# Tuning a nanobody against a Flavobacteriaceae endonuclease

The target is an endonuclease from Flavobacteriaceae, or possibly one domain of it.

Target sequence: MYYVYILYSASLNKYYVGHTENVDLRLDQHNTKFFKNSWTAHSDDWIIFHTILCESKTQALKIERHIKNMKSRKYYFNLVQYSDIELKLKEKYKD

Starting nanobody: QVQLVESGGGLVQPGRSLRLSCAASGYISSNYPMAWYRQAPGKQRELVASINSIGQTIYADSVKGRFTISRDNGKNTVYLQMNSLKPEDTAVYYCNVLGEEYWGQGTQVTVSS

Predicted complex (target, then binder):
Amino acid sequence: MYYVYILYSASLNKYYVGHTENVDLRLDQHNTKFFKNSWTAHSDDWIIFHTILCESKTQALKIERHIKNMKSRKYYFNLVQYSDIELKLKEKYKD
Amino acid sequence: QVQLVESGGGLVQPGRSLRLSCAASGYISSNYPMAWYRQAPGKQRELVASINSIGQTIYADSVKGRFTISRDNGKNTVYLQMNSLKPEDTAVYYCNVLGEEYWGQGTQVTVSS
Repeated sequence: MYYVYILYSASLNKYYVGHTENVDLRLDQHNTKFFKNSWTAHSDDWIIFHTILCESKTQALKIERHIKNMKSRKYYFNLVQYSDIELKLKEKYKD
Repeated sequence: QVQLVESGGGLVQPGRSLRLSCAASGYISSNYPMAWYRQAPGKQRELVASINSIGQTIYADSVKGRFTISRDNGKNTVYLQMNSLKPEDTAVYYCNVLGEEYWGQGTQVTVSS
């Protein structure tokens, strides 16, 4: 199972978009600075904003790239509010 | 258009407790992460606590162990239980979707002997 995730840090007022097989482990890795060279290591208050369950790694990578390219706080909120957006992304990037 | 309304503020003595409530006036997805912020006079607004859709929480260091954020998805309500209140907790408290930039009126909390 692959997930696209969106994290938010209030101390940085920043969002981070990634993919993983294990969201809880990945969140802990960000908050314990496991990725020392990542800019996300500047904060330890990351919280899951949203997750999208994907059918494959390839679908997750394409959806992650799409979301990163939007670079929009409003788009992230809309993903949470309107489930149809997520469904359309999964169909668009279906294997 | 959904509005978030804060309530439960007041004047209390140090060491006492208050419970703040945040109610939505219409539909808001239970998947939004929610947060309480506060702003003291002359200071920047700061995050106090946040809670996401799966119950994960983050607290400011200054309130850890004293404040508890919770949510009741059935009532579309978010709470902040504030125990062992200190004068430094005096502020206007705001509820919002985590990361949202539009703010309501908030609720005043004053901790004073």

The target site spans strand residues Tyr8, Tyr15 and Ile47 to Phe49, and helical residues Arg73, Phe77, Val80 and Gln81. Numbering is sequential along each chain, without an antibody scheme. All structures and binding effects here, however plausible, are computed rather than measured.

Each candidate mutates the reference, the best nanobody so far.

## 1. S29N+N31R+Y32F

Do these CDR1 mutations make the binder less sticky? No, it is predicted to become stickier, and this candidate becomes the reference.

Arg31 hydrogen-bonds to the backbone of target Val80 and Gln81, where Asn31 made little contact. Phe32 still packs against target Phe77, Val80 and Gln81, without tyrosine's hydrogen bond. Asn29 loses serine's grip on target Gln81. No single mutation can take the credit.

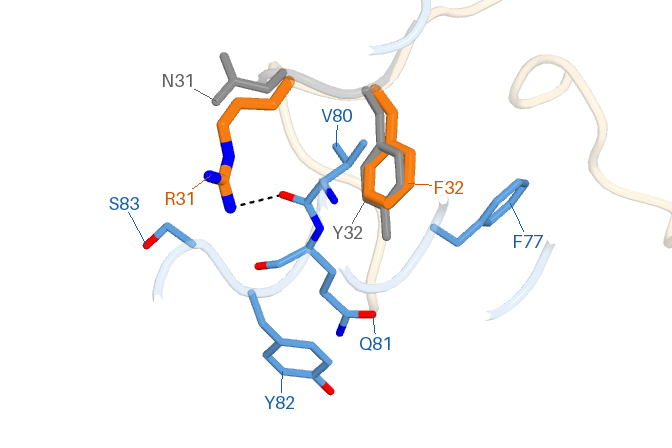
Y32F and N31R near target Phe77, Val80 and Gln81, with old side chains gray, new ones orange and target residues blue. Throughout, dashed lines are the polar contacts of just the one model drawn; the text counts only contacts that most of the models share.

## 2. N52I

What does N52I in CDR2 do to complex formation? It is predicted to be strongly disfavored, so the reference stays.

Asn52 rests against target Ile47 and hydrogen-bonds to the Ile48 backbone. With isoleucine, no reliable pose emerges, plausibly because its side chain cannot make that bond.

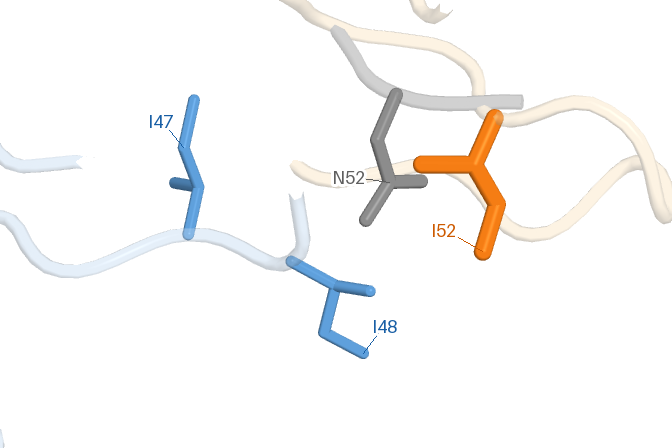
N52I beside target Ile47 and Ile48.

## 3. R31V+G99E

Which way, if any, does this pair move binding? Sharply downward, in the prediction, and it is dropped.

The binder cannot be placed with confidence. Valine cannot reproduce Arg31's bonds to the target helix, and glutamate may crowd the spot where the CDR3 backbone at Gly99 bonds to target Arg73.

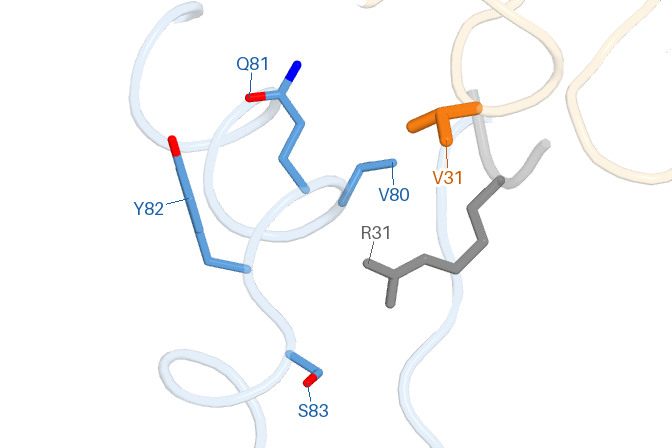
R31V near target Val80 and Gln81.

## 4. I28L

Does I28L in CDR1 make the binder less sticky? No, it is predicted to be about equally sticky, and the reference stands.

Neither isomer touches the target steadily. Binder Tyr27 loses its contact with target Phe77, at little apparent cost.

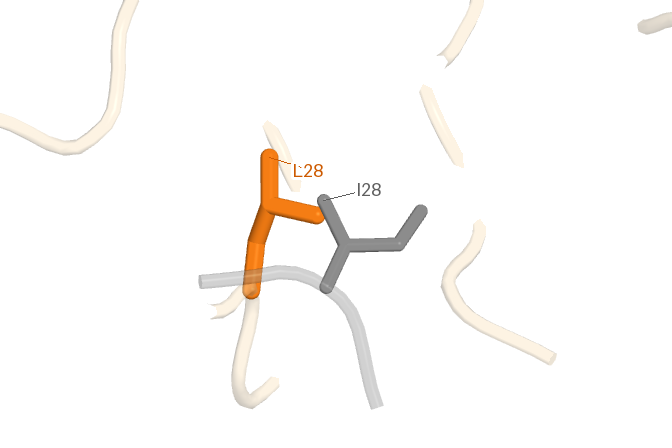
I28L, with no target residue close enough to draw.

## 5. S50G+L98Y

How does complex formation respond to this pair? It is predicted to be disfavored, so neither mutation is kept.

CDR2 position 50 only grazes target Ile47 either way. In CDR3, Tyr98 keeps leucine's contact with target Tyr8, adds Ile47 and Phe49, and bonds through its backbone to Tyr15. However, binder Ile58 loses target Ile47, and binder Glu101 stops packing against target Arg73. The larger ring may gain contacts at others' expense.

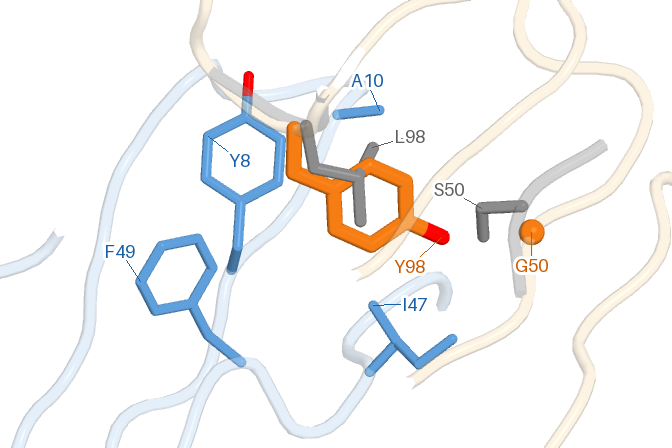
L98Y and S50G near target Tyr8, Ile47 and Phe49.

## 6. N52I+L98M

In what direction does this pair shift binding? Far downward, by the prediction, leaving the reference unchanged.

No dependable pose remains. N52I alone already does this, so we learn little about methionine replacing Leu98 against target Tyr8.

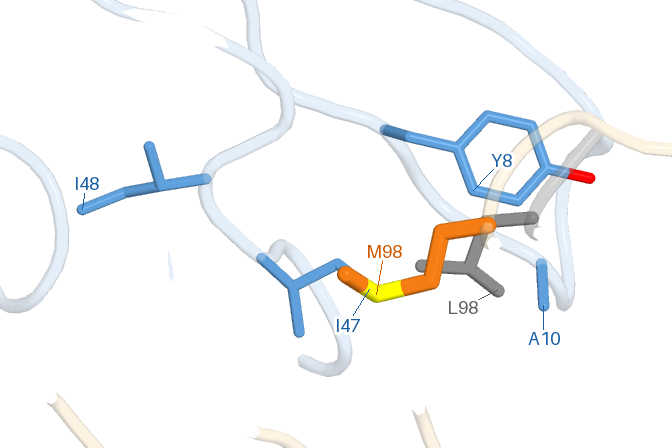
L98M near target Tyr8 and Ile47.

## 7. E100Q

With E100Q in CDR3, is the binder less sticky? No, it is predicted to be stickier, and this is the new reference.

Glu100 packs against target Phe77. Gln100 keeps that contact, leans on Arg73, and hydrogen-bonds to Tyr15 and the Arg73 backbone. A neutral amide can donate hydrogen bonds where a carboxylate cannot, which probably suits this spot. Binder Val2 and Ile28 also reach target Phe77 as Tyr27 leaves it, and binder Val97 gains target Phe49.

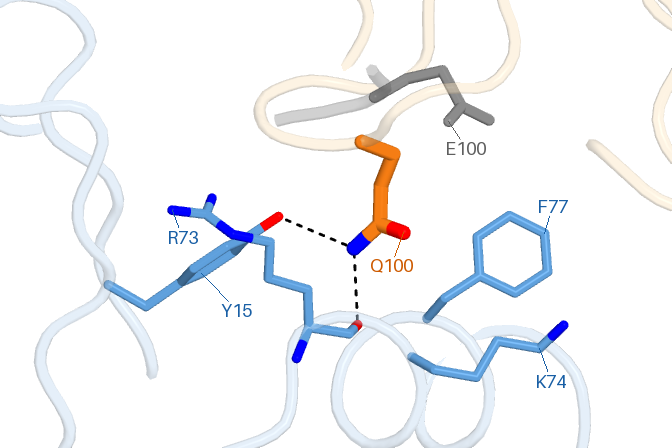
E100Q among target Tyr15, Arg73 and Phe77.

## 8. P33F+S50Y+Q100E

What happens to complex formation with these mutations? It is predicted to be heavily disfavored, and all are discarded.

The pose becomes uncertain. Q100E removes the amide, but earlier designs dock with Glu100. That casts suspicion on the bulky rings replacing Pro33, against target Phe49, and Ser50, near target Ile47.

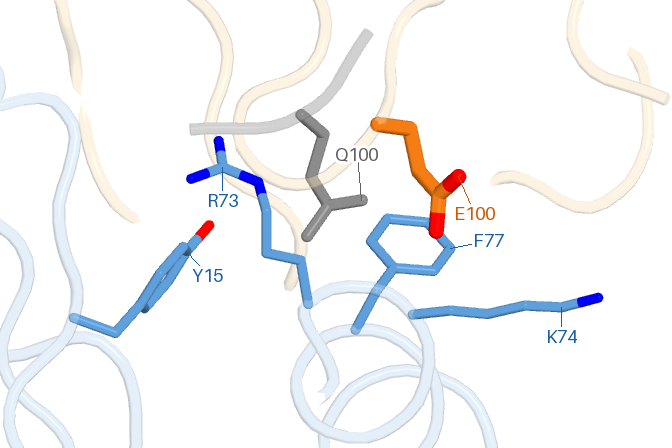
Q100E near target Tyr15, Arg73 and Phe77.

## 9. F32A+L98V+G99Q

Where does this trio take binding? Steeply downward, in the model, so the reference holds.

The binder shifts position. Ala32 retains target Phe77 but loses Val80 and Gln81. Val98 packs against target Tyr8 and Phe49, and Gln99 against Phe77, but the loop's backbone bonds from these positions to target Tyr15 and Arg73 disappear. The new packing seems poor compensation.

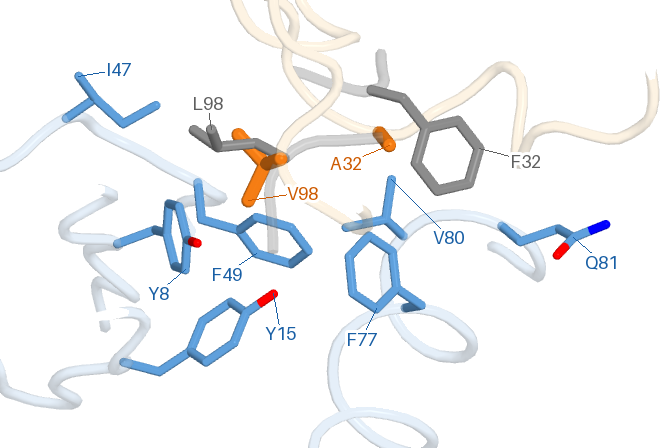
L98V and F32A with target Tyr8, Tyr15, Phe49 and Phe77.

## 10. G99F

Does G99F leave the binder less sticky? Yes, it is predicted to be much less sticky, and glycine stays.

Phe99 packs against target Phe49, Arg73 and Phe77, but forfeits glycine's backbone bonds to Tyr15 and Arg73. Binder Asn52 also loses its bond to target Ile48. Having no side chain probably lets glycine bring the loop close enough to bond.

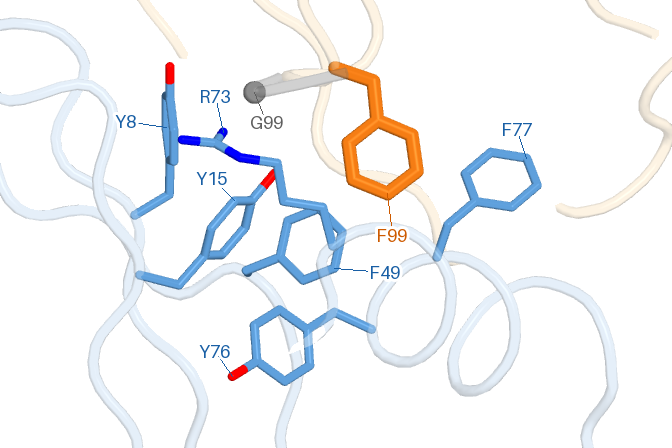
G99F among target Tyr15, Phe49, Arg73 and Phe77.

## 11. N52S+I54T+Y102N

How does complex formation fare here? It is predicted to be disfavored, and the candidate is set aside.

Ser52 still touches target Ile47 but lacks asparagine's bond to the Ile48 backbone, perhaps being too short. Nearby Thr54 loses a faint contact with target Ile48, while Asn102 in CDR3 gives up tyrosine's packing against target Phe77. Any of these could contribute.

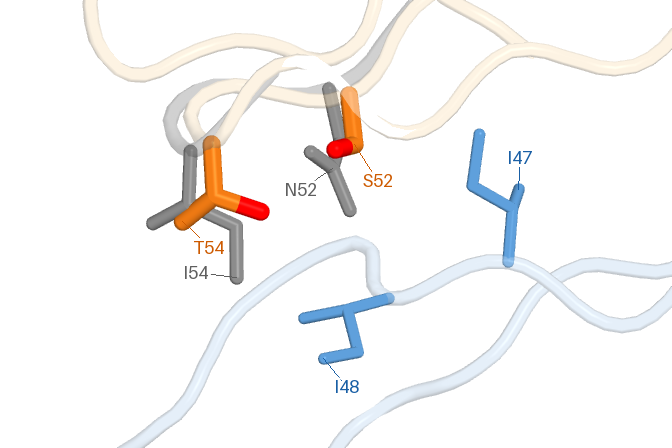
N52S and I54T beside target Ile47 and Ile48.

## 12. Q56V+V97N+Q100W

Which way do these mutations push binding? The prediction is far downward, and none is retained.

No convincing arrangement is found. The mutations replace CDR2's Gln56 against target Ile47, put a polar group where Val97 meets target Phe49 and Phe77, and swap Gln100's bonding amide for a large ring. Their effects cannot be separated.

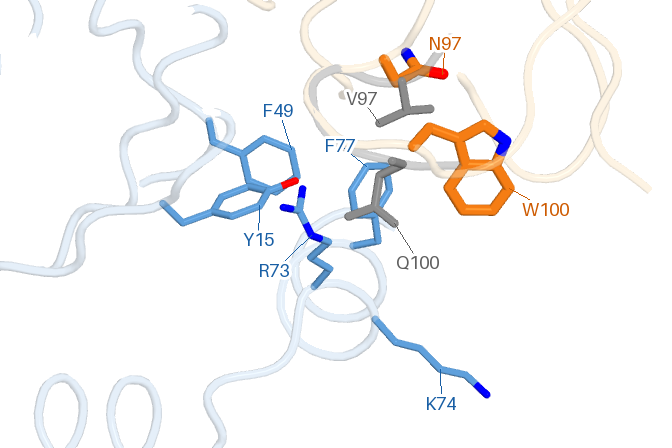
Q100W and V97N near target Tyr15, Phe49, Arg73 and Phe77.

## 13. R31M+F32Y

Is the binder less sticky with this pair? Yes, much less so in the prediction, and the reference remains.

Met31 packs against target Val80 and Gln81 without arginine's hydrogen bonds. Tyr32 regains its bond to the target Phe77 backbone but loses Gln81. Binder Val2 and Ile28 leave target Phe77, and binder Val97 leaves target Phe49, suggesting a looser fit overall.

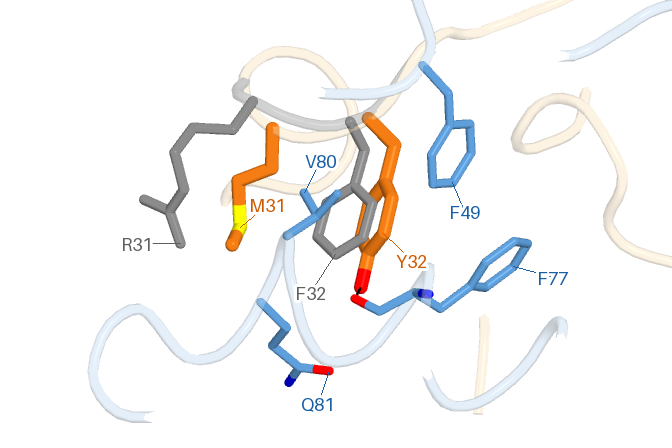
F32Y and R31M near target Phe77, Val80 and Gln81.

## 14. Y27T+F32G

What is the effect of these CDR1 mutations on complex formation? It is predicted to be strongly disfavored, so both are dropped.

The binder finds no trustworthy pose. Tyr27's ring normally meets target Gln81, and Phe32's covers Phe77, Val80 and Gln81. Removing both probably leaves too little surface against this helix.

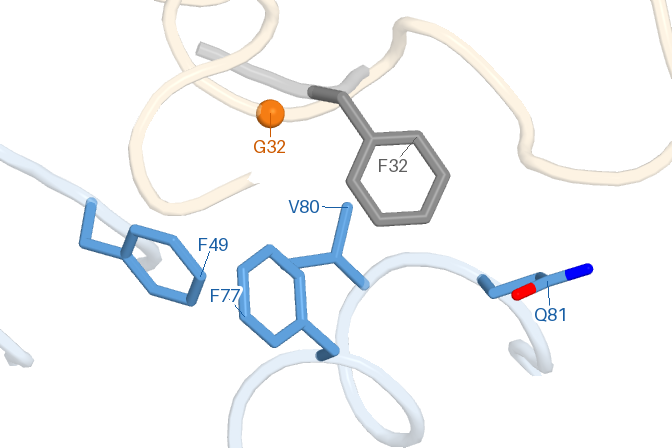
F32G near target Phe77, Val80 and Gln81.

## 15. I28R+F32I+G99D

In what direction, if any, does binding move? Sharply downward, as modelled, and the reference is kept.

Docking is unreliable. Arg28 brings charge to a hydrophobic contact with target Phe77, Ile32 replaces the ring on the same helix, and Asp99 adds a side chain near target Tyr15 and Arg73. Given G99F, losing glycine is a likely contributor; Ile32 cannot be judged separately.

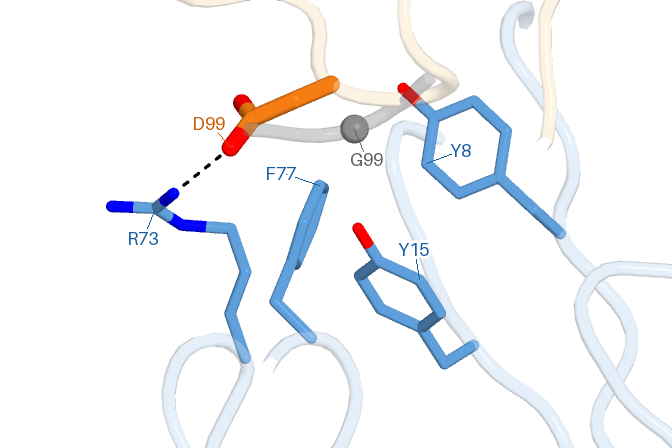
G99D near target Tyr15 and Arg73.

## 16. Y27E+P33R

Does this pair make the binder less sticky? Yes, far less sticky by prediction, and it is not carried forward.

No well-defined complex results. Charged side chains replace Tyr27 against target Gln81 and Pro33 against target Phe49. Burying either charge could be costly, and proline may also help shape CDR1.

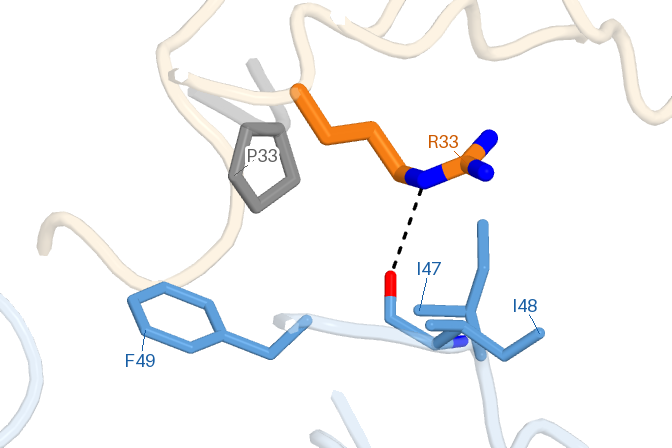
P33R near target Ile47 and Phe49.

## 17. I28L+F32L

What does this pair do to complex formation? It is predicted to be favored, and the candidate becomes the reference.

Both leucines preserve the existing packing: Leu28 against target Phe77, and Leu32 against Phe77, Val80 and Gln81. Binder Tyr27 gains a backbone bond to target Gln81, and binder Asn29 bonds to the target Val80 backbone, although binder Val2 and Tyr102 leave Phe77. The leucines may let CDR1 settle closer. I28L alone changes little in candidate 4, hinting at F32L, but that is a different background.

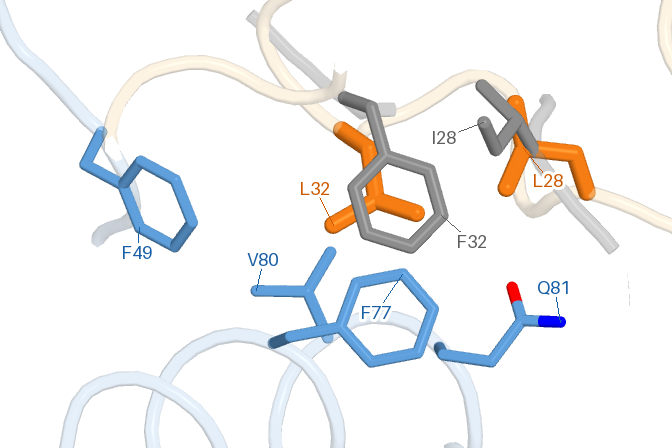
F32L and I28L near target Phe77, Val80 and Gln81.

## What this target wants

The best design is candidate 17, carrying I28L+S29N+N31R+Y32L+E100Q relative to the start, and it is predicted to bind far better.

Final nanobody: QVQLVESGGGLVQPGRSLRLSCAASGYLNSRLPMAWYRQAPGKQRELVASINSIGQTIYADSVKGRFTISRDNGKNTVYLQMNSLKPEDTAVYYCNVLGQEYWGQGTQVTVSS

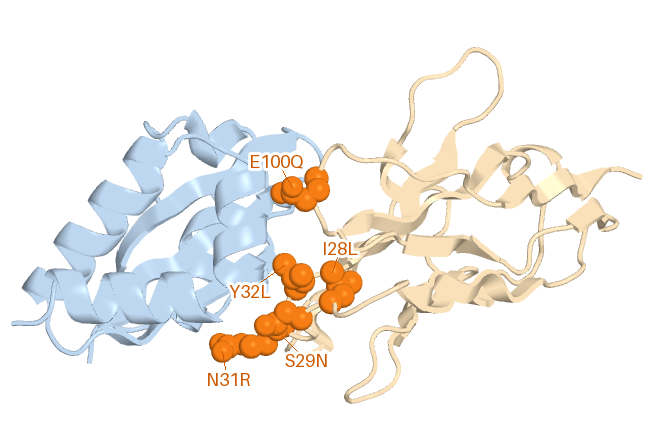
The final complex, with the target pale blue, the binder pale orange and side chains that differ from the start as orange spheres.

Along the target's helix at Phe77, Val80 and Gln81, the predictions favor hydrophobic packing from binder Leu28 and Leu32, with hydrogen bonds from Asn29 and the Tyr27 backbone. Binder Arg31 is retained, though it is not among the final design's main contacts.

Around target Tyr15 and Arg73, they favor glycine at binder position 99 for backbone bonding and a neutral amide at 100, while binder Glu101 keeps a salt bridge to Arg73.

On the target's strands, they favor binder Asn52 bonding to the Ile48 backbone, and modest nonpolar side chains: binder Pro33 and Val97 against Phe49, Leu98 against Tyr8, and Ile58 against Ile47. Framework Leu47 adds a contact with target Ala10.

The clearest things to avoid in the binder are isoleucine at 52 and a bulky side chain at 99. Evidence from combined mutations also argues against very small residues at 32, large ones at 33, and charge at hydrophobic contacts. Here, extra packing is not predicted to make up for losing hydrogen bonds that involve a backbone.